The target is a DUF2750 domain-containing protein from Rickettsiella.

Target sequence: MIVKCNKIISPVTKEDLGDKSLWLVKGNKYVILALDWSSKDGIEAYIQTEHYKEPRFISLNGFEFISQMIPSSWAIKIQELGDEKIITMLPASWSHDGFFEDVENQELKAIELFNKEVEQIYREESII

Starting nanobody, numbered sequentially: QVQLVESGGGLVQAGDSLRVSCAGSGFDLSSYTIGWFRQAPGKEREFVASIRNTLFIFYADSVRGRFTISRDNAESMMYLQMNSLKPEDTAVYYCAAAGKSVPPAKPIEEVLYWGQGTQVTVSS

Here is the predicted structure of the unmutated complex.
């Protein structure tokens, strides 16, 4: 899945930020590594942003889909957090609780699995 | 007005458990990543734990396996369960809210709202 940034919308204030962002550029395309839906916030995408190596979740408000191809490695994880329901689509190897903490803590096996799936998703979209 | 208010601090013995709470008001808690920070006397404020959802829970190395972060969005409450407390855990504990797109394990400057803090003192 690929999205194009048409507007930079604050997820907090809902305002159009114009060109004022540390991590997004209007007109640029981004590869979706994971996709969240919540009953509260709608759709958010886990993407590698400008100037940052580590991915982050971005609201898709102001984005358009360029590719809707589902990565072959994705599975669905359903979560409940209080009264909020969350559906996450992400590589199956990432869907283990504590995986992202292990990546943050520089655990070698977790980093290898993280990088492997990122590379495979980019290859499937023929990005680069 | 956005407010975060911590409670449940106190004086305990080394090895004891303590639960600190944070009440949120004036905003929708479900739209934020929630974290706990602490500040010991003469030290900089440091990250303790954060939660976005069950996949994105983070702990500082010094508390991993002893502390558990949780949240209740329906009640606008956040919790930090602290087990096997040590004298080096003595600090003022702050709850914090950051944008949901930002994991609070990341830079302290991305925190939008701070609580006033609650004192935790662990005697040997």
């Amino acid at each position: 899945m690929i999205v194009k940034c048409n507007k930079i919308i604050s997820p907090v204030t809902k305002e159009d930020l114009g060109d004022k962002s540390l991590w997004l550029v209007k007109g640029n395309k981004y590869v979706i590594l994971a996709l969240d839906w919540s009953s509260k916030d709608g759709i958010e995408a886990y993407i590698q942003t400008e100037h940052y190596k580590e991915p982050r979740f971005i609201s898709l408000n102001g984005f358009e889909f360029i590719s809707q191809m589902i990565p072959s490695s994705w599975a669905i994880k359903i979560q409940e957090l209080g009264d909020e329901k969350i559906i996450t689509m992400l590589p199956a190897s990432w869907s283990h609780d504590g995986f992202f903490e292990d990546v943050e803590n520089q655990e070698l096996k977790a980093i290898e699995l993280f990088n492997k799936e990122v590379e495979q998703i980019y290859r499937e979209e023929s990005i680069i | 007005q956005v407010q975060l208010v911590e409670s449940g601090g106190g004086l305990v013995q080394a090895g004891d458990s303590l639960r600190v709470s944070c009440a949120g008001s004036g905003f929708d808690l479900s739209s934020y990543t929630i974290g706990w920070f602490r500040q010991a006397p003469g030290k900089e404020r440091e990250f303790v734990a954060s939660i976005r959802n069950t996949l994105f829970i983070f702990y500082a190395d010094s508390v991993r396996g002893r502390f558990t972060i949780s949240r209740d969005n329906a009640e606008s409450m956040m919790y930090l369960q602290m087990n096997s407390l040590k004298p080096e855990d003595t600090a003022v504990y702050y709850c914090a809210a950051a944008g949901k797109s930002v994991p609070p394990a990341k830079p302290i400057e991305e925190v939008l709202y701070w609580g006033q803090g609650t004192q935790v003192t662990v005697s040997s």

Every structure and binding outcome here comes from computation rather than measurement.

## Variant 1

What do the CDR2 mutations R52N and F56I do to the starting design, our first template? Predicted affinity decreases sharply. In the template, binder Arg52 forms salt bridges with target Asp36 and Glu44, while binder Phe56 nestles against target Tyr46, Phe57 and Phe100. The variant cannot be placed reliably, and lost charge pairing, lost aromatic packing or both could be responsible.

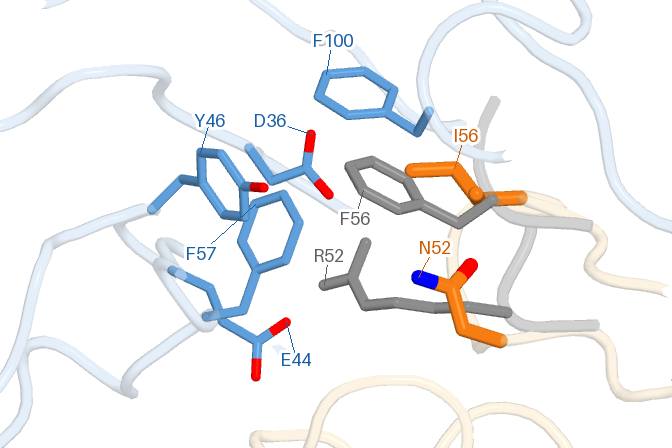
R52N and F56I are overlaid on the template's pose near target Asp36, Glu44 and Tyr46, with old side chains gray, new ones orange and target residues blue. The close-ups each come from a single predicted structure, whose polar contacts are dashed; the text counts only contacts that most of the models share.

## Variant 2

How do the larger CDR2 side chains of N53R and T54H fare? They are predicted to weaken binding greatly, leaving no dependable pose. Both original residues engage target Gln79, binder Asn53 by packing and Thr54 by hydrogen bonds, so extra bulk may disrupt a close fit.

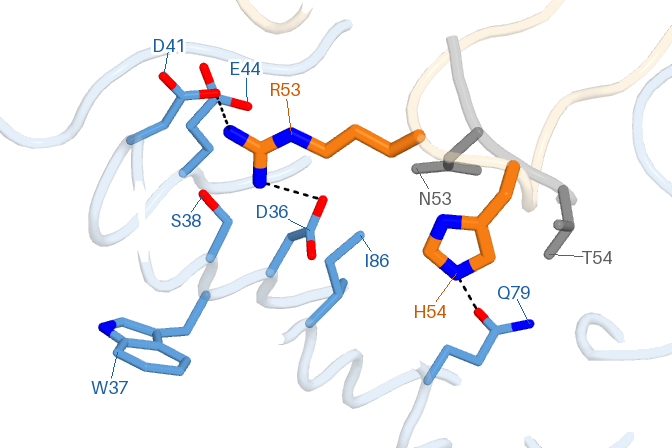
N53R and T54H appear with target Asp36, Glu44 and Gln79.

## Variant 3

What follows from S30A in CDR1 together with R52Y? Predicted affinity is lower. Binder position 30 only grazes the target either way. Binder Tyr52 still rests on target Phe57, but one hydrogen bond to Glu44 replaces arginine's salt bridges, suggesting that this acidic patch prefers a positive partner. Binder Glu110 also loses its salt bridge to target Arg56.

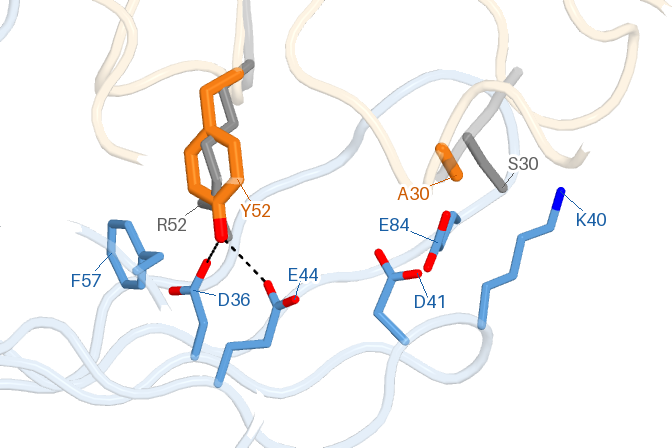
S30A and R52Y are shown with target Asp36, Lys40, Glu44 and Phe57.

## Variant 4

How does CDR3 respond to S101Q and V102K? The pair is predicted to destabilize the complex. Binder Gln101 gains a backbone hydrogen bond with target Phe57, but binder Lys102 puts a positive charge beside target Arg56, which loses its bridge to binder Glu110. Repulsion plausibly outweighs the gain.

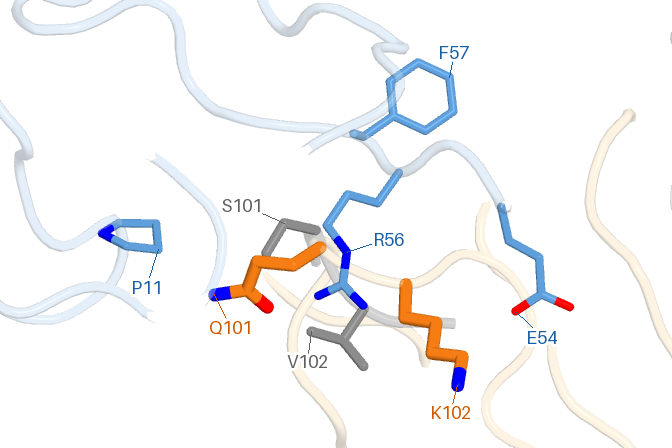
S101Q and V102K lie near target Arg56 and Phe57.

## Variant 5

What if F56T accompanies K100Y in CDR3? Predicted affinity is much lower, and no trustworthy pose emerges. Threonine removes the ring that meets the target's aromatic cluster, while tyrosine cannot make binder Lys100's salt bridges to target Asp41 and Glu84. Their separate costs are unknown.

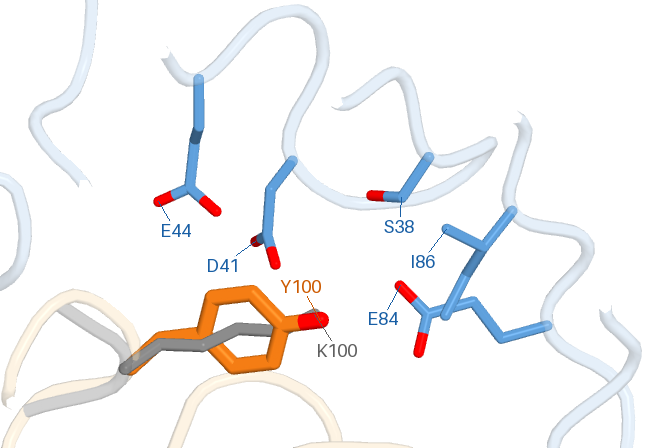
K100Y is overlaid on the template's pose near target Asp41 and Glu84.

## Variant 6

What comes of trimming CDR2 with L55V and F58G? Predicted affinity decreases steeply. Binder Leu55 normally lies against target Lys77, Thr88 and Ser95, and binder Phe58 against target Phe100, Glu101 and Glu104. The variant's placement is uncertain, but its smaller residues probably leave much of that surface uncovered.

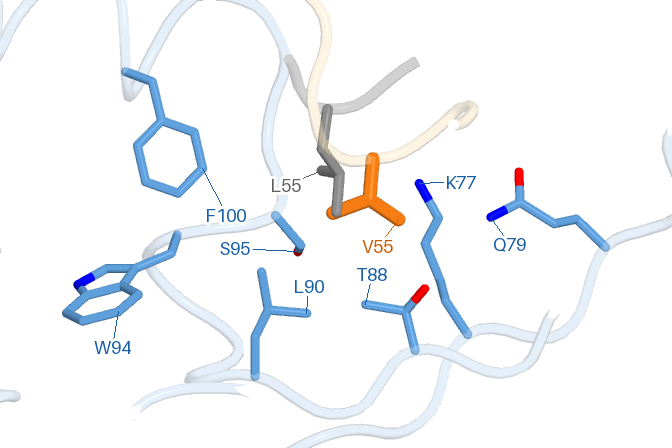
L55V is shown among target Lys77, Thr88 and Ser95.

## Variant 7

How does R52N behave beside I51W? This combination is predicted to destabilize the complex severely, with no credible pose. Binder Ile51 has no lasting target contact, whereas Arg52 pairs with the target's acidic patch. Losing that charge is again a likely cause, although tryptophan's bulk may contribute.

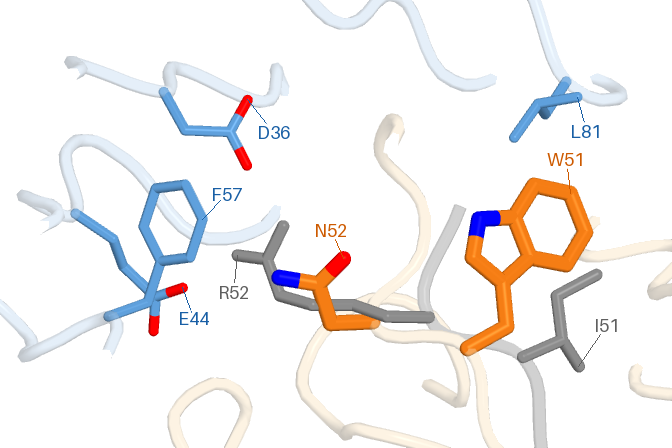
I51W and R52N appear with target Asp36, Glu44 and Leu81.

## Variant 8

And if I51W comes with D28Y in CDR1? Predicted affinity decreases. Binder Tyr28 still leans on target Lys40 but lacks aspartate's salt bridge. Binder Trp51 reaches target Leu81, while binder Phe56 loses contact with target Tyr46. The new packing, even with added hydrogen bonds elsewhere, apparently fails to compensate.

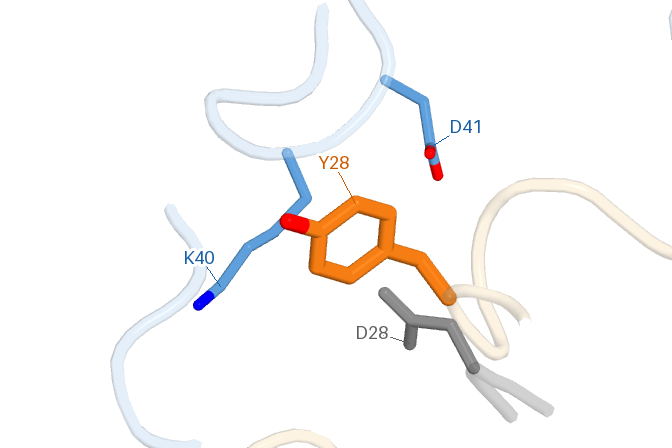
D28Y sits beside target Lys40 and Asp41.

## Variant 9

What is the effect of S31Y in CDR1 with K100N? Predicted affinity is essentially unchanged. Binder position 31 trades a hydrogen bond to target Asp41 for packing, and binder Asn100 gives up lysine's salt bridges. New contacts, including a hydrogen bond from binder Ser30 to target Asp41, may offset the losses. The template stays.

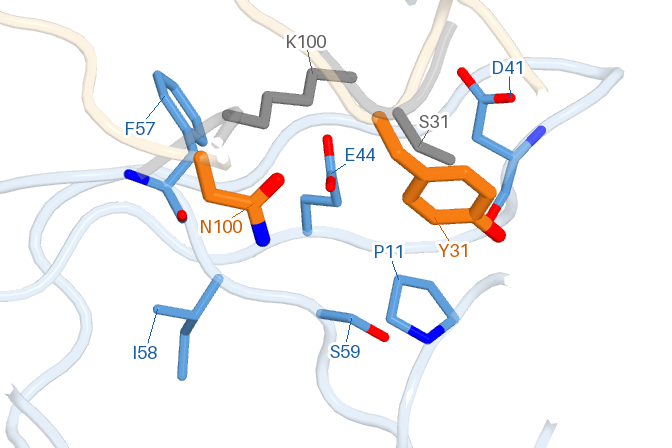
S31Y and K100N appear near target Asp41 and Glu44, with the old binder overlaid on the new pose.

## Variant 10

Where do F56S and S101Q lead? They are predicted to weaken binding drastically, and the binder's position becomes uncertain. Binder Gln101 allows a defined pose in variant 4, so suspicion falls on removing Phe56 from the target's aromatic cluster, which a small polar serine could hardly cover.

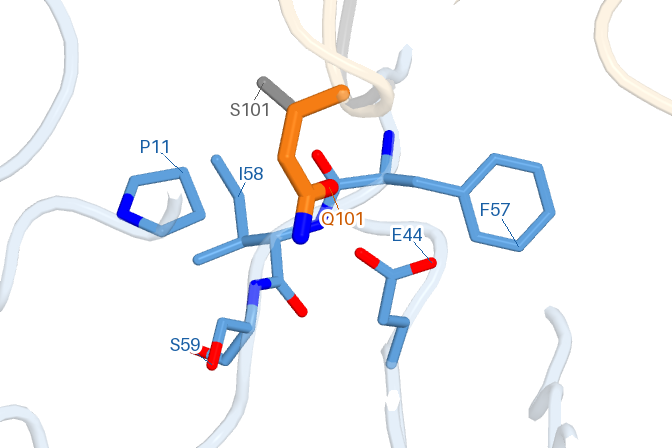
S101Q is overlaid on the template's pose near target Pro11 and Phe57.

## Variant 11

What about S101D and V102P in CDR3? Predicted affinity is lower. Binder Asp101 meets target Pro11 without pairing with nearby Arg56. Binder Pro102, like valine, only brushes that arginine, and binder Glu110 loses its bridge to it. Proline may restrict the loop unfavorably.

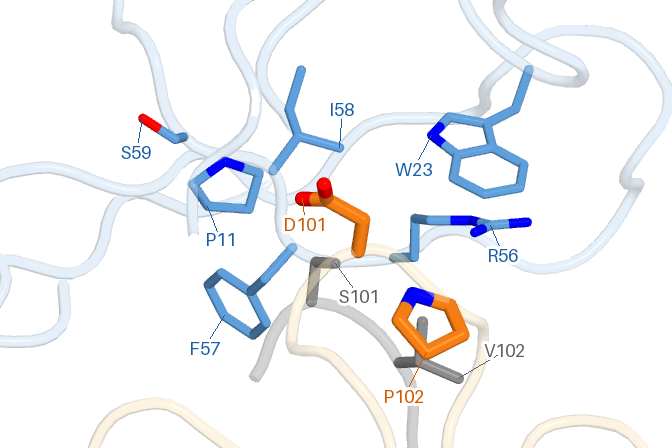
S101D and V102P are drawn with target Pro11, Arg56 and Phe57.

## Variant 12

How do S30G and S101P, which alter backbone flexibility, compare with the template? Together they are predicted to destabilize the complex. Binder Pro101 gains packing against target Trp23, Arg56 and Ile58, but binder Gly30 makes little contact and Asn53 stops packing against target Gln79. Altered loop shapes may cost more than the new contacts provide.

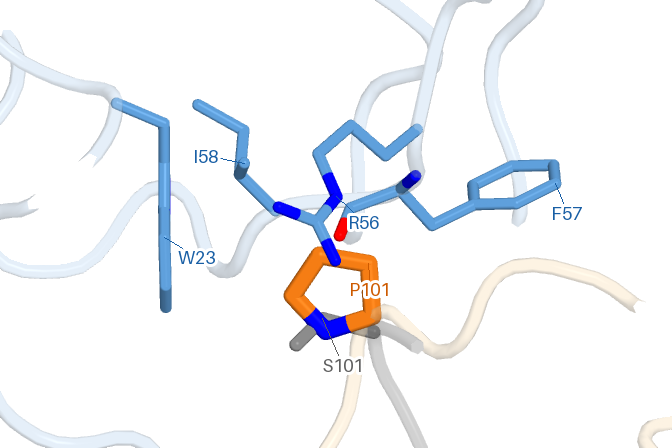
S101P appears with target Trp23, Arg56 and Ile58.

## Variant 13

What happens with I34V in CDR1 and V111I in CDR3? Predicted affinity increases, and this variant becomes the template. Neither position steadily touches the target, before or after. Binder Pro103 now settles against target Arg56, perhaps through a subtle loop adjustment, but the contacts offer no direct explanation.

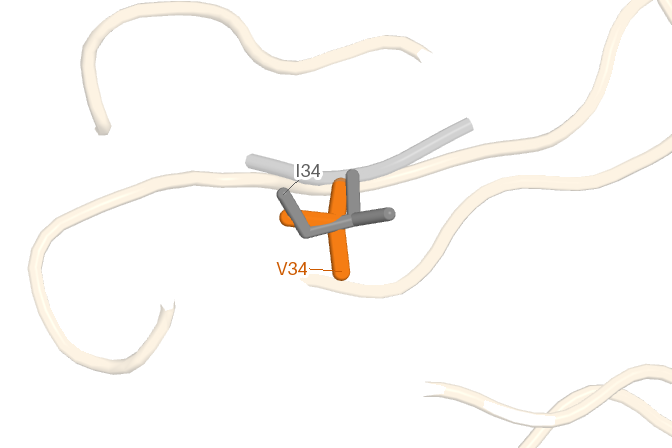
I34V is shown with no target residue close enough to draw.

## Variant 14

How does this template take T54D in CDR2 and P103V in CDR3? Predicted affinity is far lower. Binder Asp54 keeps the backbone hydrogen bond to target Gln79 but loses threonine's other one. Binder Val103 gives up proline's packing against target Arg56. Either loss could matter, and a regained salt bridge from binder Lys100 to target Glu84 does not rescue the variant.

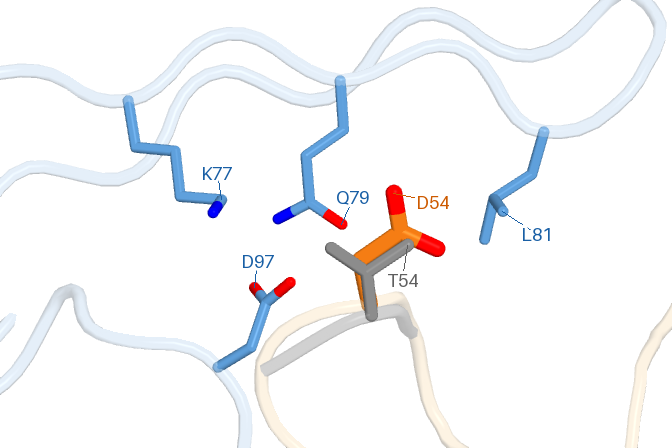
T54D lies near target Lys77, Gln79 and Asp97.

## Variant 15

What do two glycines, N53G in CDR2 and L112G in CDR3, bring? They are predicted to weaken binding substantially, and no reliable pose results. Binder Asn53 had rested against target Gln79, while binder Leu112 only skimmed target Val12. Lost packing or looser loops could explain the decline.

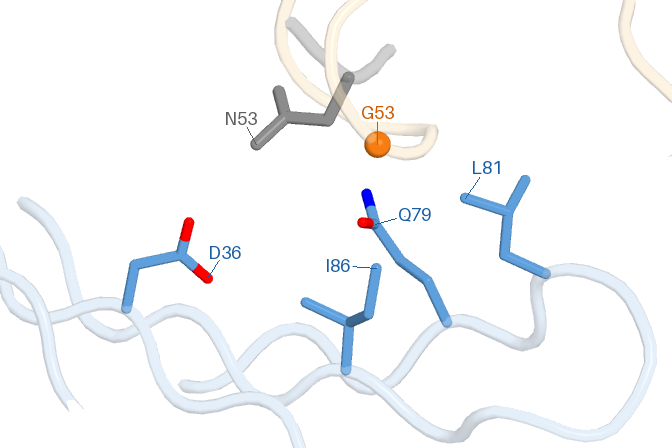
N53G is drawn with target Gln79, Leu81 and Ile86.

## Variant 16

What results from adding aromatic rings through I57Y in CDR2 and K100W? Predicted affinity decreases. Binder Tyr57 gains hydrogen bonds to target Asp97 and the Gly98 backbone. Binder Trp100 exchanges a salt bridge with target Asp41 for packing against Pro11, Trp23 and Leu24. Since variant 9 tolerates losing that lysine, the contacts do not readily explain the result.

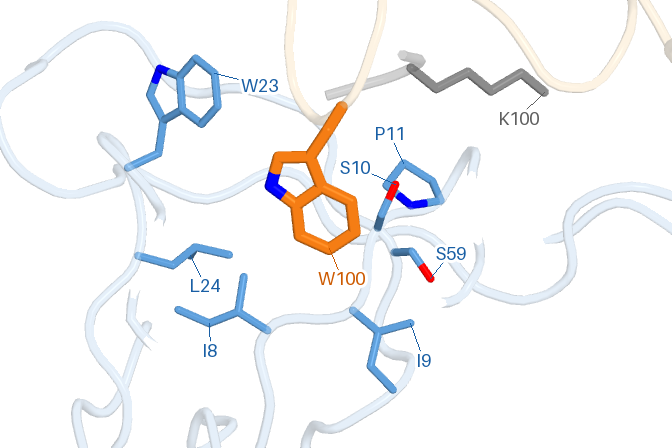
K100W appears near target Pro11, Trp23 and Leu24, with the old binder overlaid on the new pose.

## Variant 17

How does S101D fare with P104I in CDR3? The pair is predicted to strengthen binding greatly, and both mutations join the template. Where serine made only glancing contact, binder Asp101 forms a salt bridge with target Arg56 and a backbone-to-backbone hydrogen bond with target Phe57. Binder Ile104 reaches target Glu104, whereas proline had no steady partner, and binder Pro103 adds contact with target Phe57.

The same aspartate misses that salt bridge in variant 11, so its value probably depends on the surrounding loop. Removing a proline may let it align, although neither mutation is tested alone.

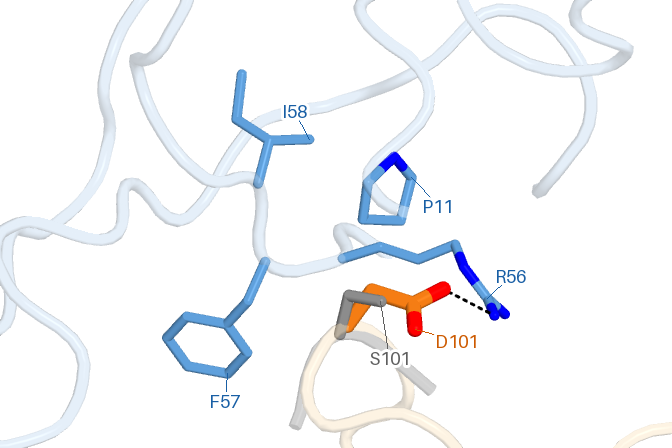
S101D is shown with target Pro11, Arg56 and Phe57.

## What the target wants

The best design carries I34V, S101D, P104I and V111I, and its predicted affinity is far higher than the starting nanobody's.

Final sequence: QVQLVESGGGLVQAGDSLRVSCAGSGFDLSSYTVGWFRQAPGKEREFVASIRNTLFIFYADSVRGRFTISRDNAESMMYLQMNSLKPEDTAVYYCAAAGKDVPIAKPIEEILYWGQGTQVTVSS

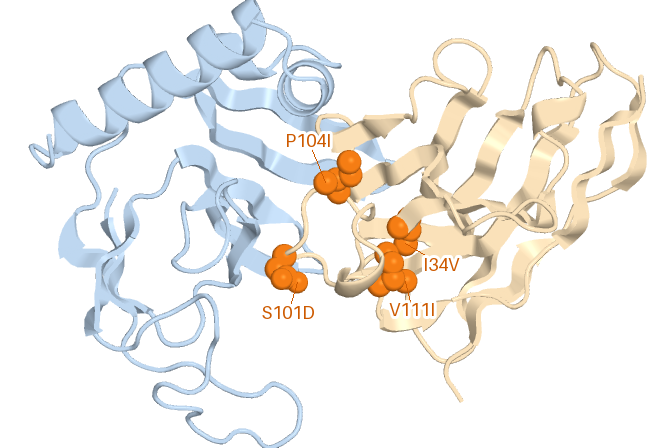
The final complex shows the target in pale blue, the binder in pale orange and the mutated side chains as orange spheres.

The predictions favor preserving the binder's CDR2: positive Arg52 for target Asp36 and Glu44, compact polar residues at binder positions 53 and 54 for target Gln79, and hydrophobic binder Leu55, Phe56 and Phe58 around target Phe100. Because the mutations come in pairs, these individual preferences remain inferences.

They also favor acidic binder residues at 28, facing target Lys40, and at 101 and 110, facing target Arg56, with nonpolar packing from binder Pro103 and Ile104. Binder Val34 and Ile111 may help indirectly, while Ser31 and Lys100 appear more negotiable.

The predictions disfavor shrinking CDR2's hydrophobic side chains, neutralizing binder position 52, placing positive charge beside target Arg56, and introducing proline at binder position 101 or 102. Extra contacts alone do not guarantee higher predicted affinity.